The target is a Stage 0 sporulation protein A homolog from Desulfosporosinus.

Target sequence: MNINKINVLIADDNRAFNELLCEYLDCQNEIIVVGTAFDGLDAVDLIIKEEPDVVVLDIIMPKLDGVGVINKINSAKINRKPQFIMLSAMGDENITQQALDLGAKYFIQKPFDMDTLVNKIRELLYDKQLEVSA

Starting antibody Fv, with heavy (HC) and light (LC) chains each numbered sequentially: VH: DVQLQESGPGLVKPSQSLSLTCSVTGYPITGEDLFSWIRQFPGNKLEWMGYILFDIARLFNPSLKSRFSITRDTSKNQFFLKLNSVTTEDTATYYCTRTETNKRGFHFWGQGTSVTVSS VL: DIQLTQTTSSLSASLGDRVTISCRASQDIKNRLNWYQQKPDGTVKLLIYYASNLHSGVPSRFTASGSGRDYSLAISNLEQEDIATYFCQQTKSFPYTFGGGTKLEIK

Computed backbone of the complex, before any changes:
């Protein structure tokens, strides 16, 4: 486990946004993007395969929404469960609350400043570092 | 052919707000594209001001802090710059740009519009 | 912020010459560097992205190379239309930043 790096998986069906976020996170020295998914079923498969520290997860996606992804991962047999940062639009409050009730760590409302997301990921890196030192 | 053209006042007084329009022709604005503002100061220095992706995400140069915003009107195929509390240091030629998110370069540029901030 | 330095602010050359324009970053930018041409009328075009990739429609007499902190743009067989100011720009870190420019003149 590299305590100076945080492995991130991005799941969002908007291809332009997915690419933009990947580019922005690649610019952050401590962040490693380990995969990208464009729907919820692919997201579940990649989370199980890559076992990321953090999943940046859109609430609304084809095939399986963000709540469905969290449910499947909560039931999955994986060595280490990720922390979820949810991205949601205005008007998605009920499904966002469901994701939080299922254990999602943070929620960020669209439109958002990209720095806000990076700051949340850095908080989780700090938490990972504290976990190791304890 | 995709064309971008900046328009707006050429002269603004200090402490007021600067508002500029970027008109896009030959291509409909979509949620697939990044739109940015870049300015060029006297002496040729270029500064990236920030970008937006539709109603999803934005990233602004920290040097502008909360003074700067980008908005859009898809019915008119336009993007807008607003820069509050201007000083003479905001005197520049302002360019709007457009790129696809997977290109990593600014390959569509407007003609530029000159703005002077003066009493 | 990552500073980009183009130490040569102005360069004179003759038609048919080969010139090289340098750009040095304040830290390793891992080939995340672009080159732009600004014509005297203010028109700006992308020439090169990701250190060495020629943008579509740009003449093959433009080439670029570099790694780490040091990057260059070369123009061979200079033509009258190459009169412009050339800027480097990095995308390794935010905010994106530009070099100060190198103005190319024909003798």
């Amino acid at each position: 486990m590299n305590i100076n790096k945080i492995n991130v998986l991005i799941a969002d069906d908007n291809r332009a946004f997915n690419e933009l976020l990947c580019e922005y996170l690649d610019c952050q020295n401590e962040i490693i993007v380990v995969g990208t998914a464009f729907d919820g079923l692919d997201a579940v498969d990649l989370i199980i395969k890559e076992e990321p520290d953090v999943v940046v997860l859109d609430i609304i996606m084809p095939k399986l929404d963000g709540v469905g992804v969290i449910n499947k991962i909560n039931s999955a047999k994986i060595n280490r469960k990720p922390q979820f940062i949810m991205l949601s639009a205005m008007g998605d409050e009920n499904i966002t609350q469901q994701a939080l009730d299922l254990g999602a760590k943070y929620f960020i409302q669209k439109p958002f400043d990209m720095d806000t997301l990076v700051n949340k990921i850095r908080e989780l890196l700090y938490d990972k570092q504290l976990e190791v030192s304890a | 052919d995709v064309q971008l053209q900046e328009s707006g006042p050429g002269l603004v007084k200090p402490s007021q707000s600067l508002s500029l329009t970027c008109s896009v022709t030959g291509y409909p604005i979509t949620g697939e594209d990044l739109f940015s503002w870049i300015r060029q100061f006297p002496g040729n220095k270029l500064e990236w001001m920030g970008y937006i992706l539709f109603d999803i995400a934005r990233l602004f140069n920290p040097s502008l802090k909360s003074r700067f915003s980008i908005t859009r009107d898809t019915s008119k195929n336009q993007f807008f710059l607003k820069l509050n509390s201007v000083t003479t240091e905001d005197t520049a030629t302002y360019y709007c740009t457009r790129t696809e998110t997977n290109k990593r370069g600014f390959h569509f540029w407007g003609q530029g519009t000159s703005v002077t901030v003066s009493s | 912020d990552i500073q980009l330095t183009q130490t040569t602010s102005s360069l004179s050359a003759s038609l048919g010459d080969r010139v090289t324009i340098s750009c040095r970053a304040s830290q390793d930018i891992k080939n995340r560097l672009n080159w732009y041409q600004q014509k005297p009328d203010g028109t700006v075009k992308l020439l090169i992205y990701y250190a060495s990739n020629l943008h579509s429609g740009v003449p093959s007499r433009f080439t670029a190379s570099g790694s780490g902190r040091d990057y260059s743009l070369a123009i061979s067989n200079l033509e009258q239309e190459d009169i412009a100011t050339y800027f480097c720009q990095q995308t390794k870190s935010f905010p994106y930043t530009f070099g100060g420019g190198t103005k190319l003149e024909i003798k």

Every structure here is computed, and every binding outcome is inferred from those models rather than measured.

In the first step, HC L59I/N102S is set against the starting design, and its predicted binding is superior. HC I59 keeps the leucine's contacts with target Y24 and M114 and adds L20, filling out a hydrophobic patch. HC N102 only grazed target E19, whereas the shorter serine hydrogen bonds to E23. Either replacement could explain the gain, and the pair becomes the reference.

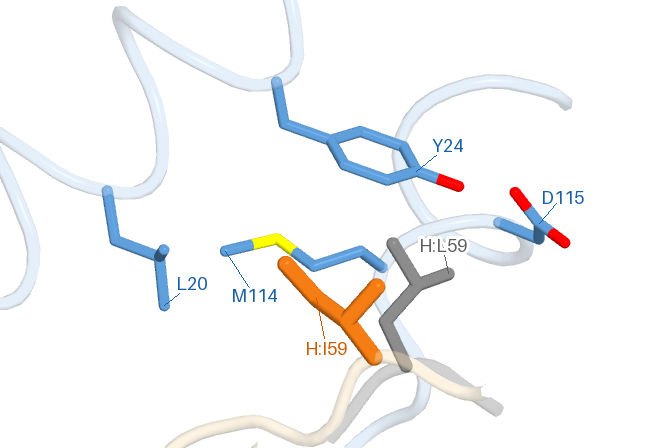
HC L59I beside target L20, Y24, M114 and D115, with the old side chain gray, the new one orange and the target blue. Dashes in these pictures mark polar contacts in a single prediction; the text counts only contacts that most of the models share.

With HC L34I/S102P in place, predicted binding falls sharply. HC L34 rested on target L20 and HC S102 bonded to E23, but neither new residue holds a steady contact. Proline has no hydroxyl and constrains the loop, while isoleucine branches closer to the backbone than leucine. Either may be at fault.

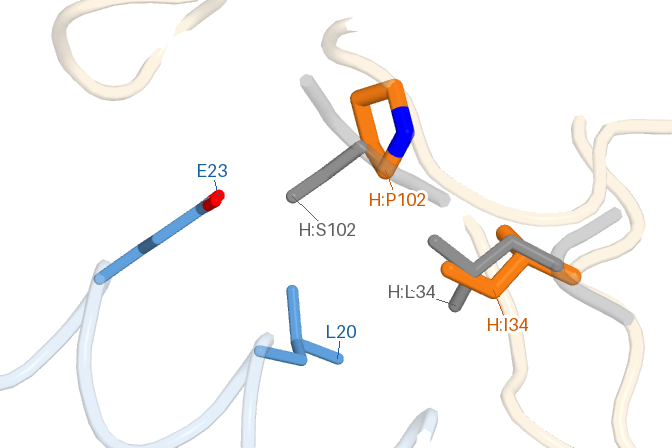
HC S102P and L34I with target L20 and E23.

Modelled binding for HC I56L/S102A is far weaker than for the reference. HC L56 keeps target F17 and the backbone hydrogen bond to F112, but trades N14 for K110. Alanine cannot make the serine's bond to target E23, and HC T101 loses its bond to E19. The two effects cannot be separated.

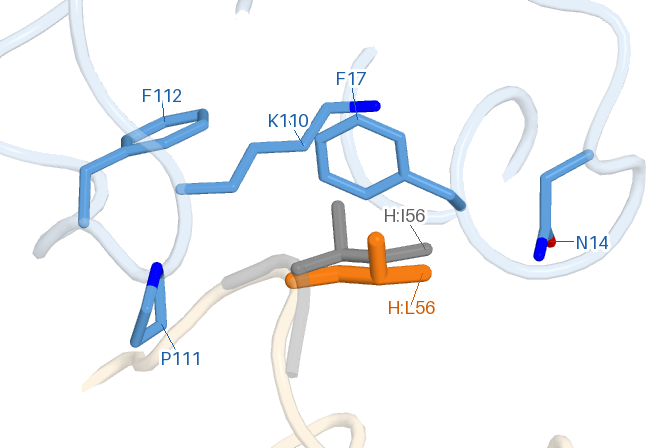
HC I56L among target N14, F17, K110, P111 and F112.

HC F60G with LC Y96L proves indistinguishable from the reference in predicted binding. HC F60 lay against target D113, and LC Y96 both touched and hydrogen bonded to E23. All of these contacts vanish, which suggests that neither ring contributes much. The reference stays.

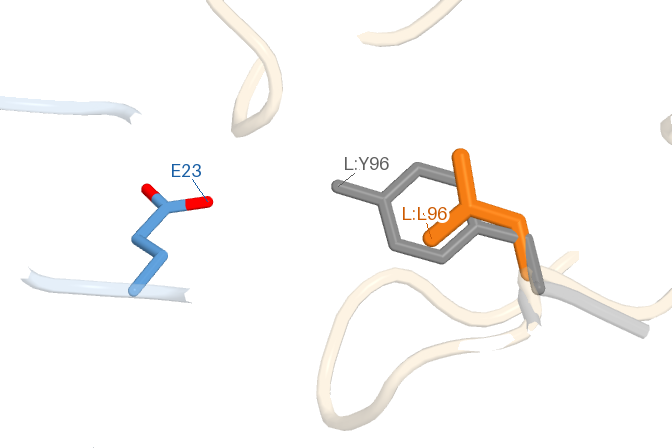
LC Y96L near target E23.

With HC I56V, predicted binding rises. One carbon smaller, valine gives up target N14 but keeps F17 and the backbone bond to F112. Nearby, HC R58 loses its salt bridge to target D113, while framework residue HC K65 gains one to D115. A compact, beta-branched side chain may sit more easily where the two backbones meet. This variant is the new reference.

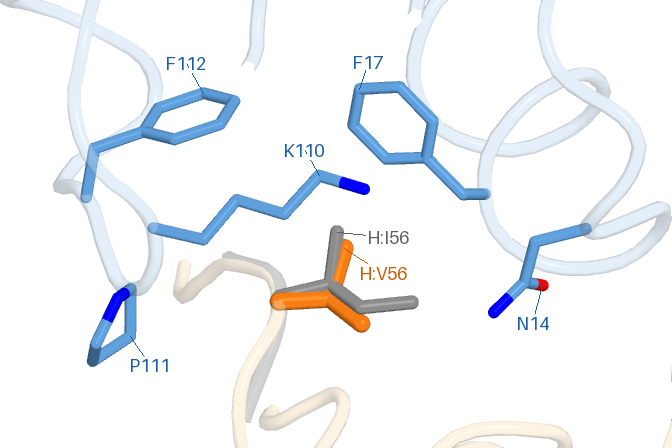
HC I56V among target N14, F17, K110, P111 and F112.

Computed binding for LC Y96I looks level with the reference, so the tyrosine stays. Isoleucine loses its hydrogen bond and packing with target E23, while HC K103 comes to lie against that glutamate. Again the tyrosine appears dispensable.

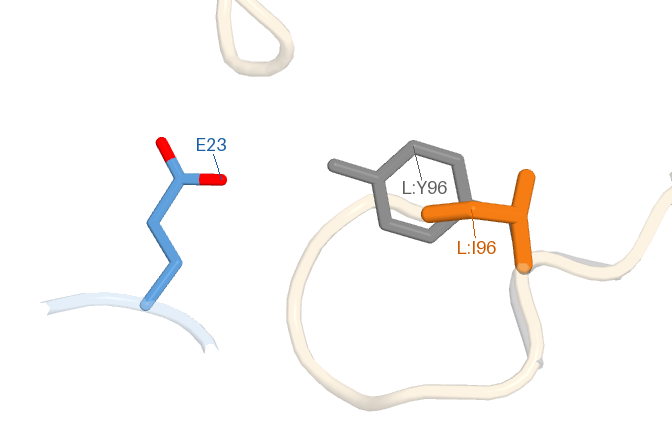
LC Y96I near target E23.

Set against the reference, HC A57D is predicted to bind far less well. The alanine nestled against target F17 and F112, but aspartate finds no steady contact. Its neighbors HC V56 and R58 also lose their backbone bonds to target F112. The likely cause is the cost of burying a charge against aromatic rings.

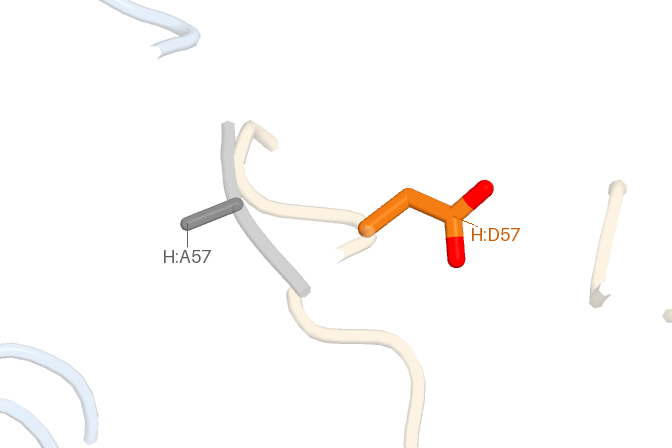
HC A57D, with the old binder overlaid on the new pose and no target residues drawn.

With HC L34F, modelled binding drops steeply. In the current reference the leucine only brushes target L20, whereas phenylalanine presses on both A16 and L20. The HC K65 salt bridge to target D115 disappears. The added packing does not explain the result, though the ring may be too bulky for the binder to seat as before.

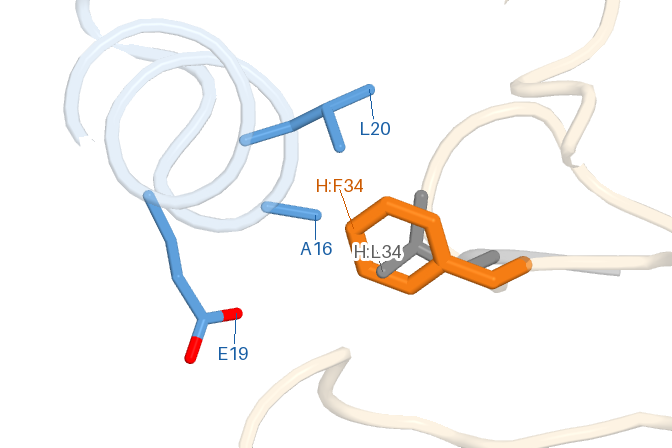
HC L34F beside target A16, E19 and L20.

Predicted binding for HC S102N with LC Y96L is about the same as for the reference, which is kept. Both positions lose their hydrogen bonds to target E23, and the restored asparagine merely skims E19. The serine's bond thus seems optional, hinting that HC I59 mattered more in the first step.

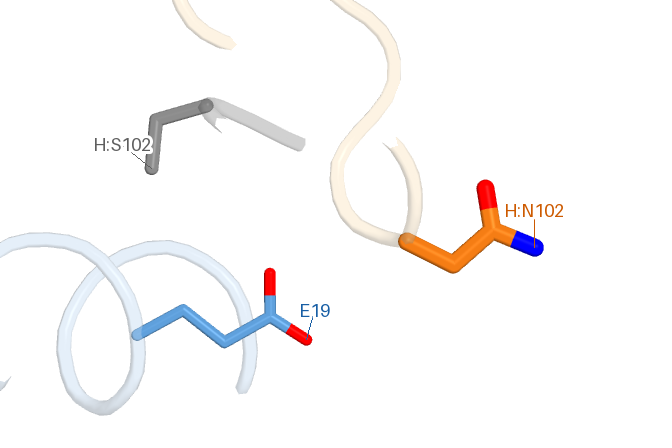
HC S102N near target E19, with the old binder overlaid on the new pose.

LC N31K/Y96K cannot be told apart from the reference in computed binding, and is not kept. LC position 31 has no steady target contact before or after. LC K96 swaps the tyrosine's contacts with target E23 for a salt bridge, while HC T101 loses its bond to E19. Even a matching charge seems to add little here, perhaps because water competes for it.

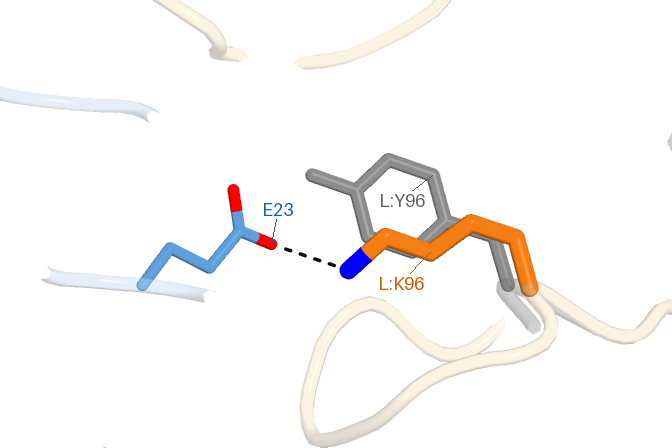
LC Y96K near target E23.

With HC E32M/D55T, predicted binding falls a long way. HC E32 lightly touched target N14 and A16, and methionine settles against N14 as HC G31 loses its backbone hydrogen bond to that residue. HC position 55 only skirts target K110 and P111 either way. Removing two negative charges may matter, but these small contact changes do not clearly explain so large a loss.

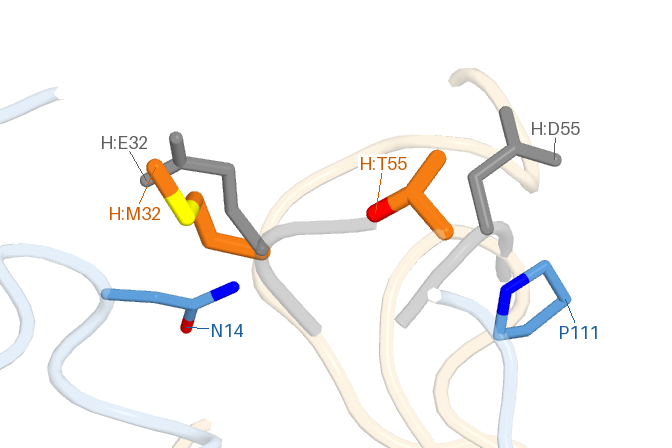
HC E32M and D55T with target N14 and P111.

Modelled binding for HC A57F is much weaker than for the reference. The ring keeps the alanine's contacts with target F17 and F112 and adds L20 and M114, but HC R58 no longer packs against F112 or D113. Together with the aspartate result, this suggests a tight site that suits a small, nonpolar residue.

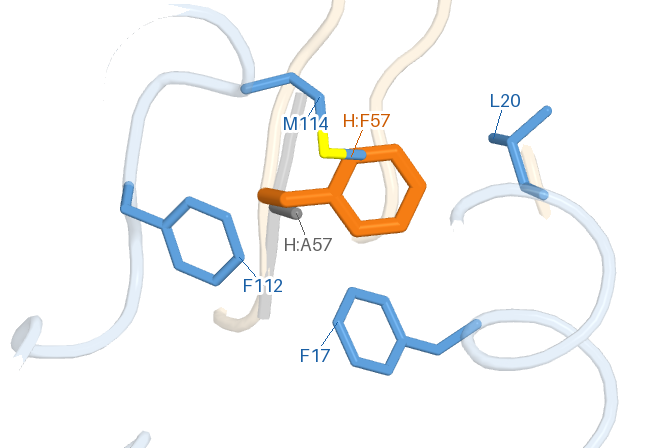
HC A57F among target F17, L20, F112 and M114.

Compared with the reference, HC L34I/L53W is far inferior in predicted binding. HC I34 loses the leucine's light touch on target L20. HC W53 retains A16 and F17 and reaches N14, but the hydrogen bonds from HC G31 to N14 and HC T101 to E19 are gone. Tryptophan may crowd the site, although HC L34I also featured in an earlier large loss.

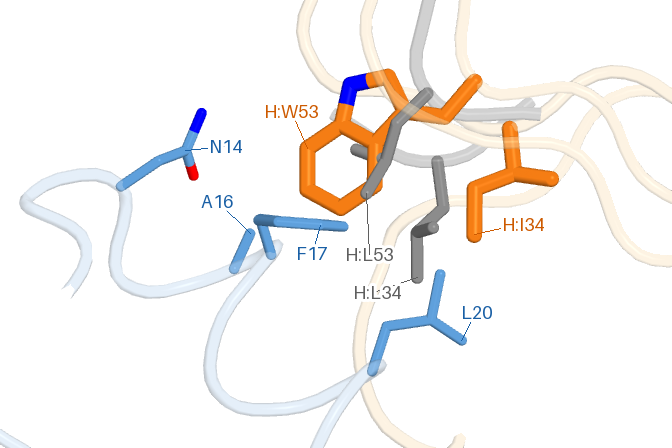
HC L53W and L34I with target N14, A16, F17 and L20.

With HC R58Y and LC S93W, predicted binding rises. Tyrosine preserves the arginine's backbone bonds to target F112 and M114 and its packing on F112 and D113. LC S93 hardly reached target C27, whereas the broad tryptophan ring rests on it. LC R32 and K92 gain salt bridges to target E23 and D26 respectively, as LC Y96 lets go of E23. Neither replacement is tested alone, and both enter the reference.

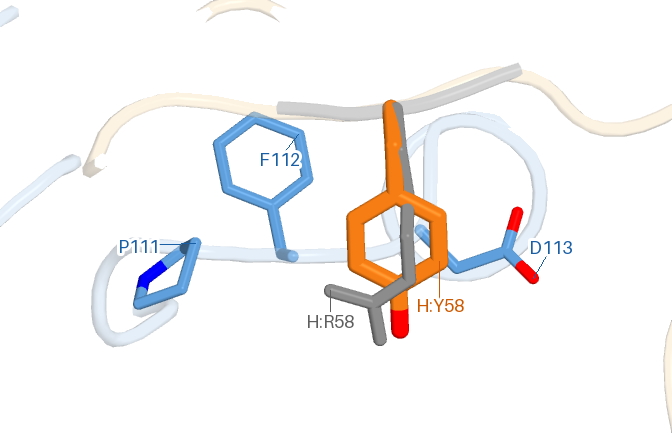
HC R58Y beside target P111, F112 and D113.

Computed binding for HC V56R/I59L is lower than for the reference, which stands. Arginine keeps target F17 and the backbone bond to F112 and reaches N14, but HC G31 loses its bond to N14. HC L59 holds target Y24 and M114 but gives up L20. Both positions lose a beta-branched side chain, and either change could account for the decline.

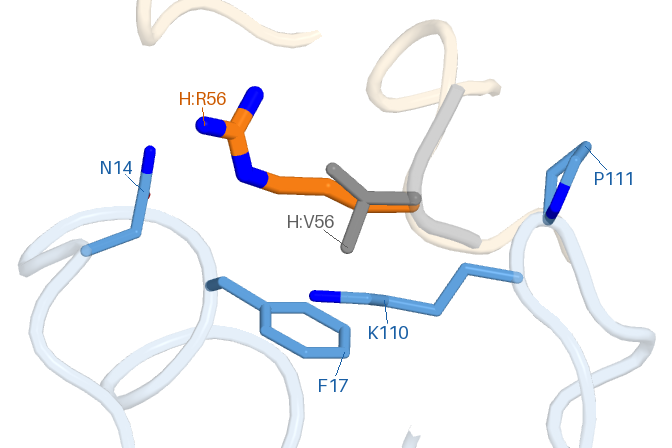
HC V56R among target N14, F17, K110 and P111.

The best design overall carries HC I56V/R58Y/L59I/N102S and LC S93W, and is predicted to bind far better than the start, with a confidently modelled interface.

Final sequences: VH: DVQLQESGPGLVKPSQSLSLTCSVTGYPITGEDLFSWIRQFPGNKLEWMGYILFDVAYIFNPSLKSRFSITRDTSKNQFFLKLNSVTTEDTATYYCTRTETSKRGFHFWGQGTSVTVSS VL: DIQLTQTTSSLSASLGDRVTISCRASQDIKNRLNWYQQKPDGTVKLLIYYASNLHSGVPSRFTASGSGRDYSLAISNLEQEDIATYFCQQTKWFPYTFGGGTKLEIK

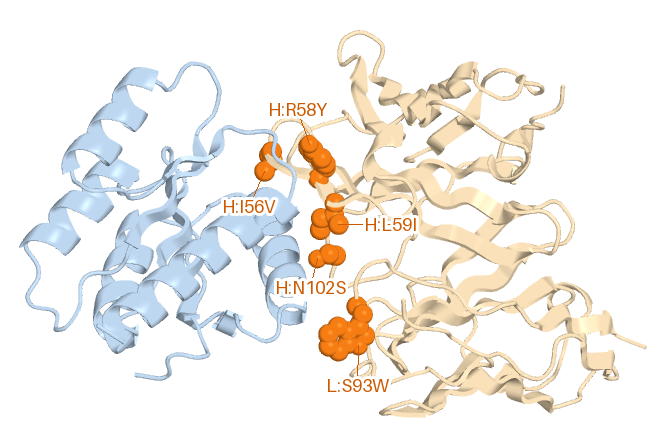
The final complex, with the target pale blue, the binder pale orange and side chains that differ from the start as orange spheres.

The predictions favor a binder that pairs its backbone with target F112 and M114 while covering the hydrophobic surface of F17, L20, Y24 and M114. HC positions 56 to 59 do much of this work, with a compact valine at 56, alanine at 57, tyrosine lying over F112 and D113 at 58, and isoleucine reaching L20 at 59. Leucine remains the preferred residue at HC 34 and 53. Toward target C27, the favored design uses the aromatic LC W93 and F94.

Polar and positive side chains meet the target's acidic E19, E23, D26, D113 and D115, but individual bonds seem negotiable, and LC 96 accepts aromatic, aliphatic or basic residues. The clearest things to avoid are a negative charge or a large ring at HC 57 and a large ring at HC 34. In these models, a close fit counts for more than extra contacts.